# Designing a minibinder for a HypC/HybG/HupF hydrogenase chaperone

The target is a HypC/HybG/HupF family hydrogenase formation chaperone from Hydrogenedentes bacterium.

Target sequence: MCLAIPGKVIQIDESDPTLRMAKVQFAGVIKEISLALTPEVTEGMYVLVHAGMAINAVDEEEAERILEEFEEADMNMEIPPEEPSA

Starting minibinder: SNEEKERYYRLILRMSAFVFKLIAKRFKEGKLSKKTAKKAAKLLLKEVIKEIKGNPEVVKEIKKIYERVMKEIN

Here is the predicted structure of the unmutated complex.
Amino acid sequence: MCLAIPGKVIQIDESDPTLRMAKVQFAGVIKEISLALTPEVTEGMYVLVHAGMAINAVDEEEAERILEEFEEADMNMEIPPEEPSA
Amino acid sequence: SNEEKERYYRLILRMSAFVFKLIAKRFKEGKLSKKTAKKAAKLLLKEVIKEIKGNPEVVKEIKKIYERVMKEIN
């Protein structure tokens, strides 16, 4: 299966109540992500993201485990950013 | 190579199909309004097409999945 990349929610935009959007940080890059599928998400939480959409909330420990699995698997496509260190 | 790109596009298609199904599931569970579900599906389609536009057949497949999901949302 294709990868879902974890990122940290740093700010939530409530201006459109029918499509909540968040700024999510991925190893030094911030992107706008829809929270439509994850209404329980608050700032500071981690989410798994595919194509601009948060799929699931995860805690920091699980986010680290998922990133570790991506590195071990070496998926050969959209490899998660390693940007915390590079 | 074209084979590597084709494999990449097919993997994106598989994950995107899963996410489309999640949108439909959450709508059917009453956890998404019709308006939000439609907006989420449209956003997902636009973002996925940016990644796969180099392969018309994969684009056609994801659009069929999108149409099916939009039908379920009504």

All structures and binding outcomes here are computational predictions, and none has been measured.

## 1. What does I12R + L22R + K39E do?

In the binder's first helix, I12 grazes target H50 and L22 rests against target L37. In the second, K39 forms a salt bridge with target D16, hydrogen-bonds to T18 and touches L19.

Result: This variant ranks worse than the start, which remains the incumbent, or best design so far. R22 hydrogen-bonds to the backbone of target I55, but E39 keeps only the L19 contact, and the pose shifts. Reversing the charge beside target D16 is a plausible cause, though the replacements are not separated.

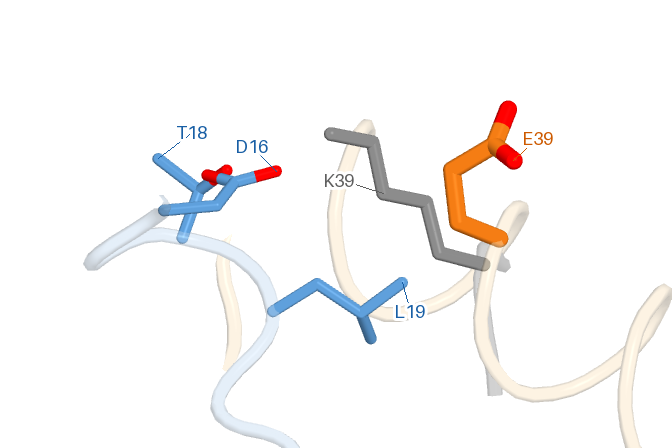
K39E near target D16, T18 and L19, with the old side chain gray, the new one orange and target residues blue. Throughout, dashed lines are the polar contacts of just the one model drawn; only those that persist from model to model count as bonds in the text.

## 2. How does R7Y + K39W + E47D fare?

Binder R7, in helix 1, has no lasting contact with the target. In helix 2, K39 makes its polar links to target D16 and T18, and E47 lies against target A51.

Result: The variant ranks far worse, and no reliable pose emerges. Tryptophan cannot supply lysine's salt bridge, which may matter, but there are no contacts to check this against.

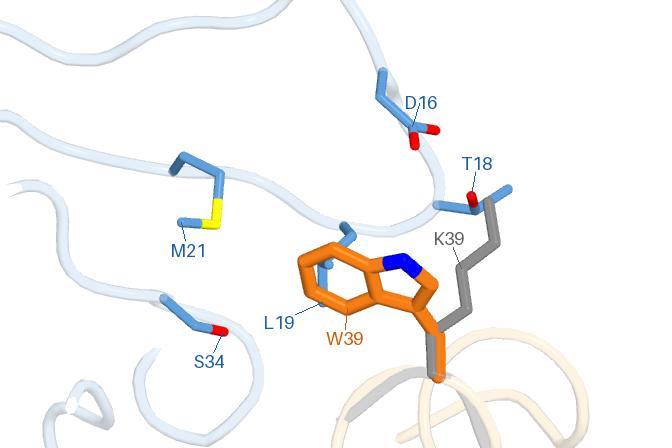
K39W, laid onto the earlier design's pose, with target D16, T18, L19, M21 and S34.

## 3. What happens with R14E?

This replacement reverses a charge in binder helix 1, where R14 makes no persistent target contact.

Result: Predicted binding is improved, and R14E joins the incumbent. E14 also stays clear of the target, while binder L11 loses target M77 and binder V19 loses target H50 and M53. These contacts do not explain the gain.

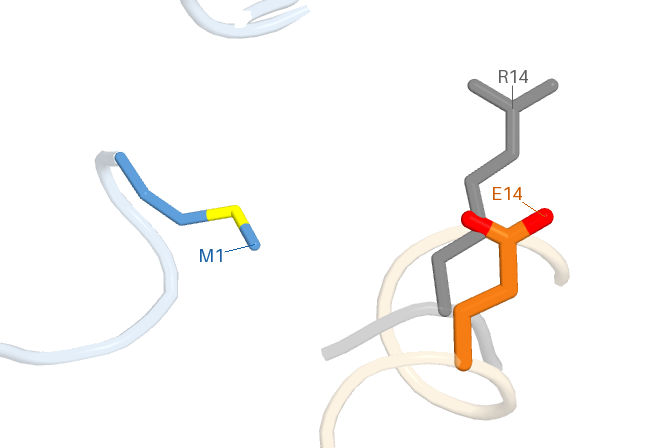
R14E with target M1.

## 4. What is the effect of R26F + L44H + L45A?

Binder R26, in helix 1, hydrogen-bonds to the backbone of target L37. In helix 2, L44 brushes target H50, A51 and M53, while L45 does not engage the target.

Result: The predicted effect is negative. F26 lies against target L37, and H44 presses against H50, A51 and M53, hydrogen-bonding to the A51 backbone. Binder V19 trades target I55 for M53. Despite the new contacts, losing these leucines may weaken the binder's own helix packing.

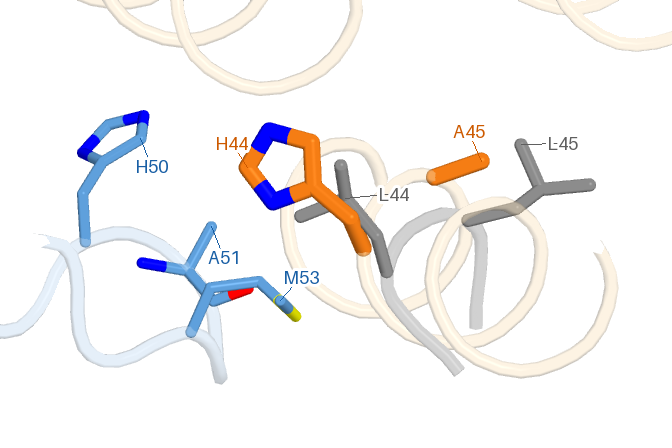
L44H and L45A with target H50, A51 and M53.

## 5. What does N2E change?

Binder N2 sits at the beginning of helix 1 and has no regular contact with the target.

Result: The variant ranks worse. E2 makes no lasting contact either, so the interface offers no explanation. Coming after R14E, it suggests that adding negative charge is no general recipe.

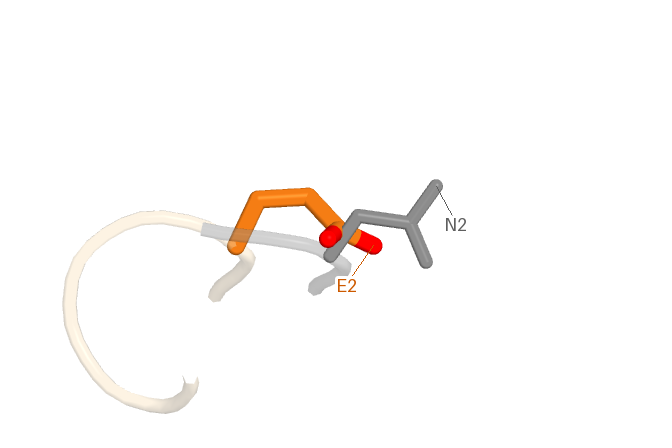
N2E, with no target residue close enough to draw.

## 6. Where does R26F + L43I + L44H lead?

Binder R26 hydrogen-bonds to the target L37 backbone. In helix 2, L43 leans on target M21, and L44 skims H50, A51 and M53.

Result: Predicted affinity is much lower. F26 and H44 behave as in variant 4, I43 touches target L19 as well as M21, and binder K35 loses target T18. The larger drop with L43I in place of L45A hints that isoleucine, which branches close to the backbone, suits this helical position poorly.

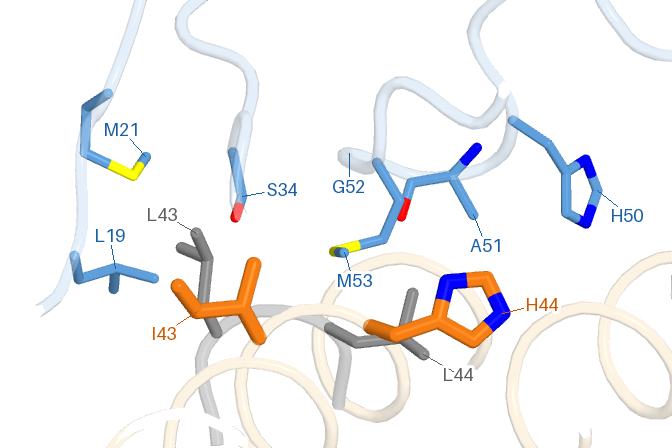
L43I and L44H with target L19, M21, S34 and H50 through M53.

## 7. How does E4Y + I12V + L44I compare?

In binder helix 1, E4 grazes target M77 and I12 now sits against target L3. L44, in helix 2, lightly contacts target H50, A51 and M53.

Result: The variant ranks far worse and has no dependable pose. Shortening I12 or reshaping L44 could disturb nonpolar packing, but the tyrosine cannot be ruled out.

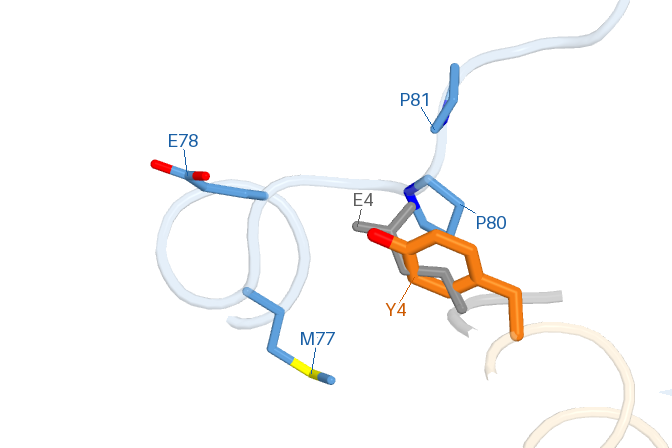
E4Y with target M77, E78, P80 and P81.

## 8. What comes of E4I + L22I + E47R?

Binder E4 only brushes target M77. Further along helix 1, L22 meets target L37, and E47 in helix 2 meets target A51.

Result: The modelled interaction gets much weaker. I4 has no stable contact, I22 keeps target L37, and R47 touches A51 and G52 while hydrogen-bonding to the backbone of target E32. Binder I12 and M15 gain contacts too, so the contacts do not account for the drop.

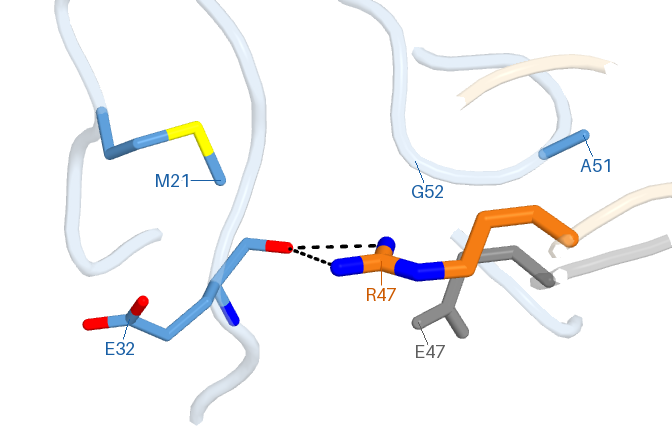
E47R with target M21, E32, A51 and G52.

## 9. What does E6M do?

Binder E6 is a charged helix 1 residue with no sustained target contact.

Result: Predicted binding is essentially unchanged, so the incumbent stays. M6 remains off the interface, which probably explains the tolerance. Small rearrangements elsewhere, including binder Y8 reaching target P80 and binder L43 reaching target S34, bring no clear benefit.

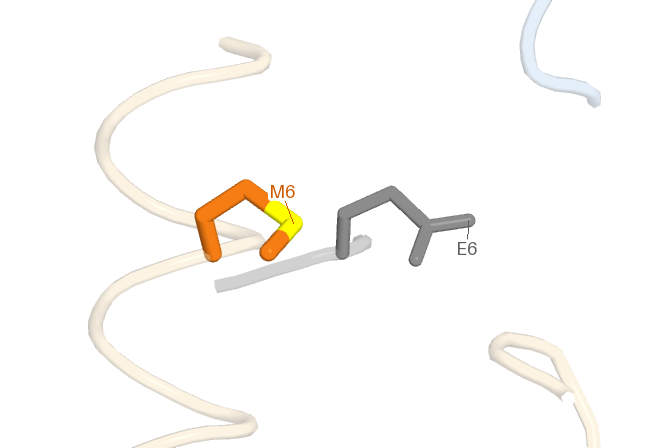
E6M, with no target residue near enough to show.

## 10. What happens with S16T + L32K + E47K?

Binder S16, in helix 1, hydrogen-bonds to target H50. L32, in the loop between the helices, lightly touches target A36 and L37, and E47 contacts target A51.

Result: This variant ranks far worse, with no trustworthy pose. Threonine's extra methyl could crowd target H50, L32K puts a charge beside nonpolar residues, and E47K reverses a charge. Any of these might contribute.

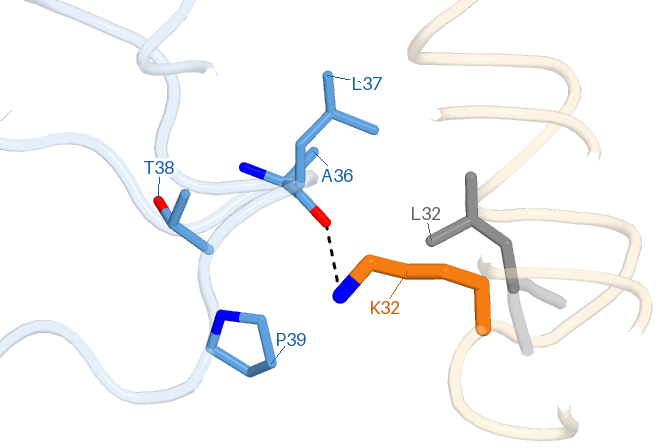
L32K with target A36, L37, T38 and P39.

## 11. How does E4A + R26F + E51L fare?

In binder helix 1, E4 skims target M77 and R26 hydrogen-bonds to the target L37 backbone. E51, in helix 2, has no consistent target contact.

Result: Predicted affinity is higher, and this variant becomes the incumbent, keeping R14E. A4 is off the interface, F26 rests on target L37, and L51 settles against target A51 and P84. Binder V19 regains target M53, and binder L32 closes on target A36.

Nonpolar side chains meeting nonpolar surface is a likely reason, but no single replacement can take the credit. R26F also appears in variants 4 and 6, so it does not guarantee a gain.

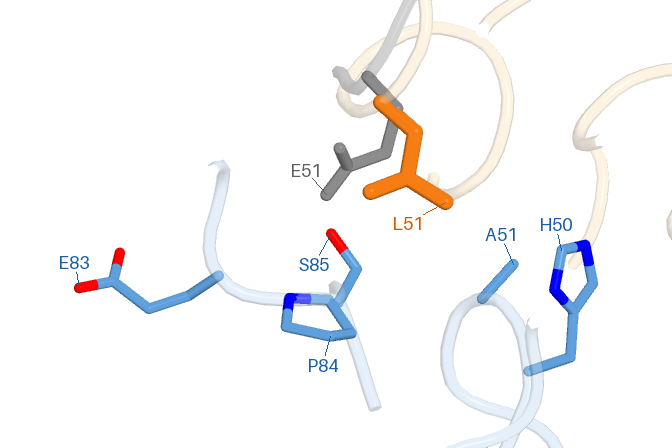
E51L with target H50, A51, E83, P84 and S85.

## 12. What is the effect of A40T + E47W + L51F?

All three positions are in binder helix 2. A40 grazes target L19, A36 and M53, E47 touches target A51, and L51 touches both A51 and P84.

Result: Predicted binding is sharply reduced. T40 presses on target A36 and M53, while W47 and F51 both contact A51, with P84 lost. Binder V19, K35 and K39 lose target M53, T18 and L19, respectively. The bulkier side chains may keep the helices from seating closely.

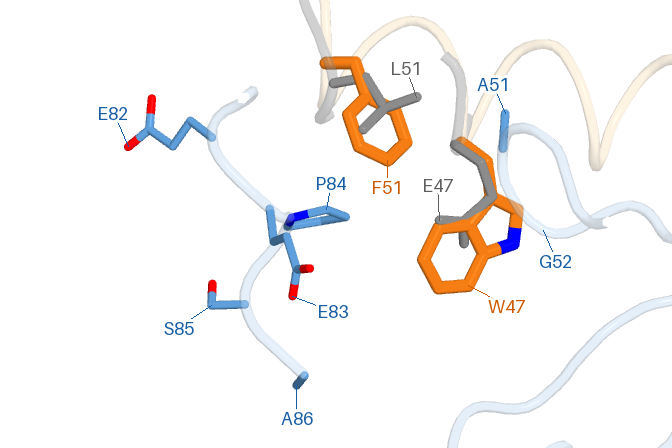
L51F and E47W with target A51, G52 and E82 through A86.

## 13. Where does S1K + L32Y + A40V lead?

Binder S1, at the chain's tip, brushes target E78. Loop residue L32 lies against target A36, and A40 in helix 2 skims target L19, A36 and M53.

Result: The predicted effect is strongly negative. K1 has no lasting contact, Y32 hydrogen-bonds to the backbones of target A36 and L37, and V40 presses on A36 and M53. Binder I12, V19 and L22 lose target L3, M53 and L37, respectively. As with threonine, a larger residue at 40 may displace V19 from M53, though neither is tested alone.

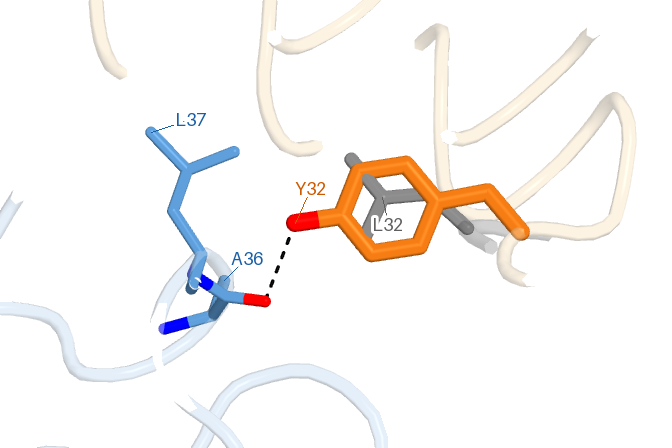
L32Y with target A36 and L37.

## 14. What does K35E change?

Binder K35, early in helix 2, rests against target T18.

Result: The variant ranks about level with the incumbent and is not kept. E35 holds the same contact, which probably depends on the side chain's carbon stem more than its charge.

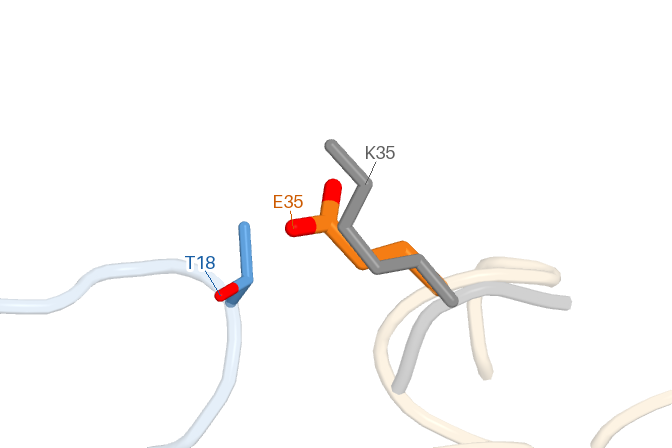
K35E with target T18.

## 15. What does L22R do by itself?

Binder L22, in helix 1, lies against target L37.

Result: The predicted effect is about neutral, and L22 stays. R22 retains target L37, presumably through its long stem, and hydrogen-bonds to the backbone of target I55. This points toward I12R or K39E as the trouble in variant 1, although the background has since changed.

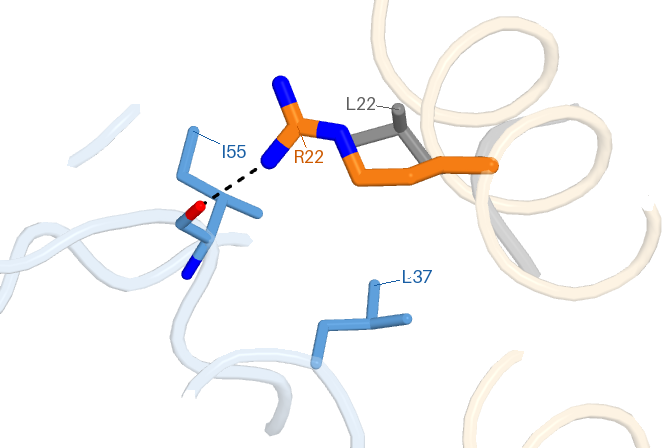
L22R with target L37 and I55.

## 16. How does F26Y compare?

Binder F26, in helix 1, sets its ring against target L37. Tyrosine adds a hydroxyl to that ring.

Result: The modelled interaction is about as strong as before, so F26 is retained. Y26 still contacts target L37, suggesting that either ring serves. Binder L51 gains target E82, while binder L32 loses target A36.

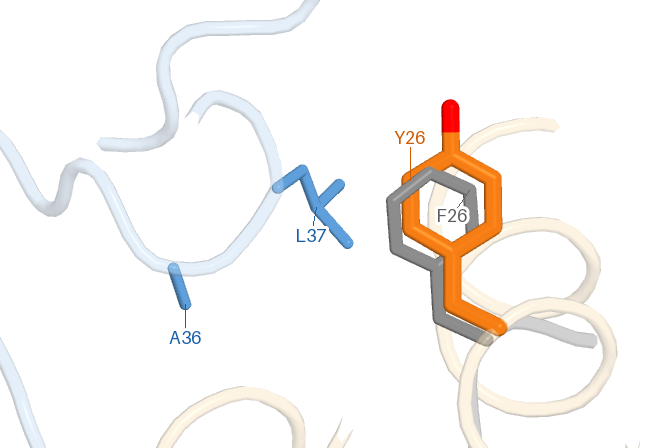
F26Y with target A36 and L37.

## What does this target want?

The best design is variant 11, carrying E4A + R14E + R26F + E51L. It ranks far better than the start, and its interface is predicted with confidence.

Final sequence: SNEAKERYYRLILEMSAFVFKLIAKFFKEGKLSKKTAKKAAKLLLKEVIKLIKGNPEVVKEIKKIYERVMKEIN

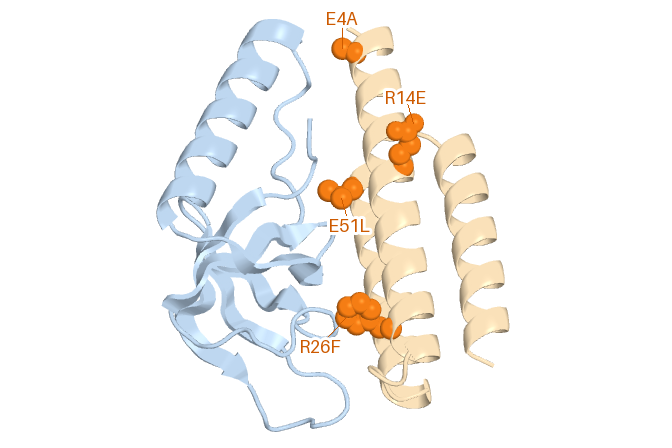
The final complex, with the target pale blue, the binder pale orange and side chains that differ from the start as orange spheres.

The predictions favor a largely nonpolar face on binder helix 1. Y8, L11 and I12 gather around target L3, M15 meets H50, and V19 covers M53 and I55. Binder L22, I23 and F26 surround target L37, with arginine tolerated at 22 and tyrosine at 26. Beyond that helix, they favor leucines: L32 against target A36, L43 against M21, and L51 against A51 and P84.

The favored design also keeps its polar anchors. Binder S16 hydrogen-bonds to target H50, T36 to the target T18 backbone, and K39 to T18 while pairing with target D16. Nearby position 35 accepts either charge. E14 is favored too, for reasons the contacts leave unclear.

The predictions argue against N2E, against enlarging binder A40, and against replacing L32, K39, L44 or E47. Apart from N2E, these warnings come from combined replacements, so individual blame is uncertain. Extra hydrogen bonds alone are a poor guide here: the predictions favor covering the target's nonpolar patches while preserving the existing anchors.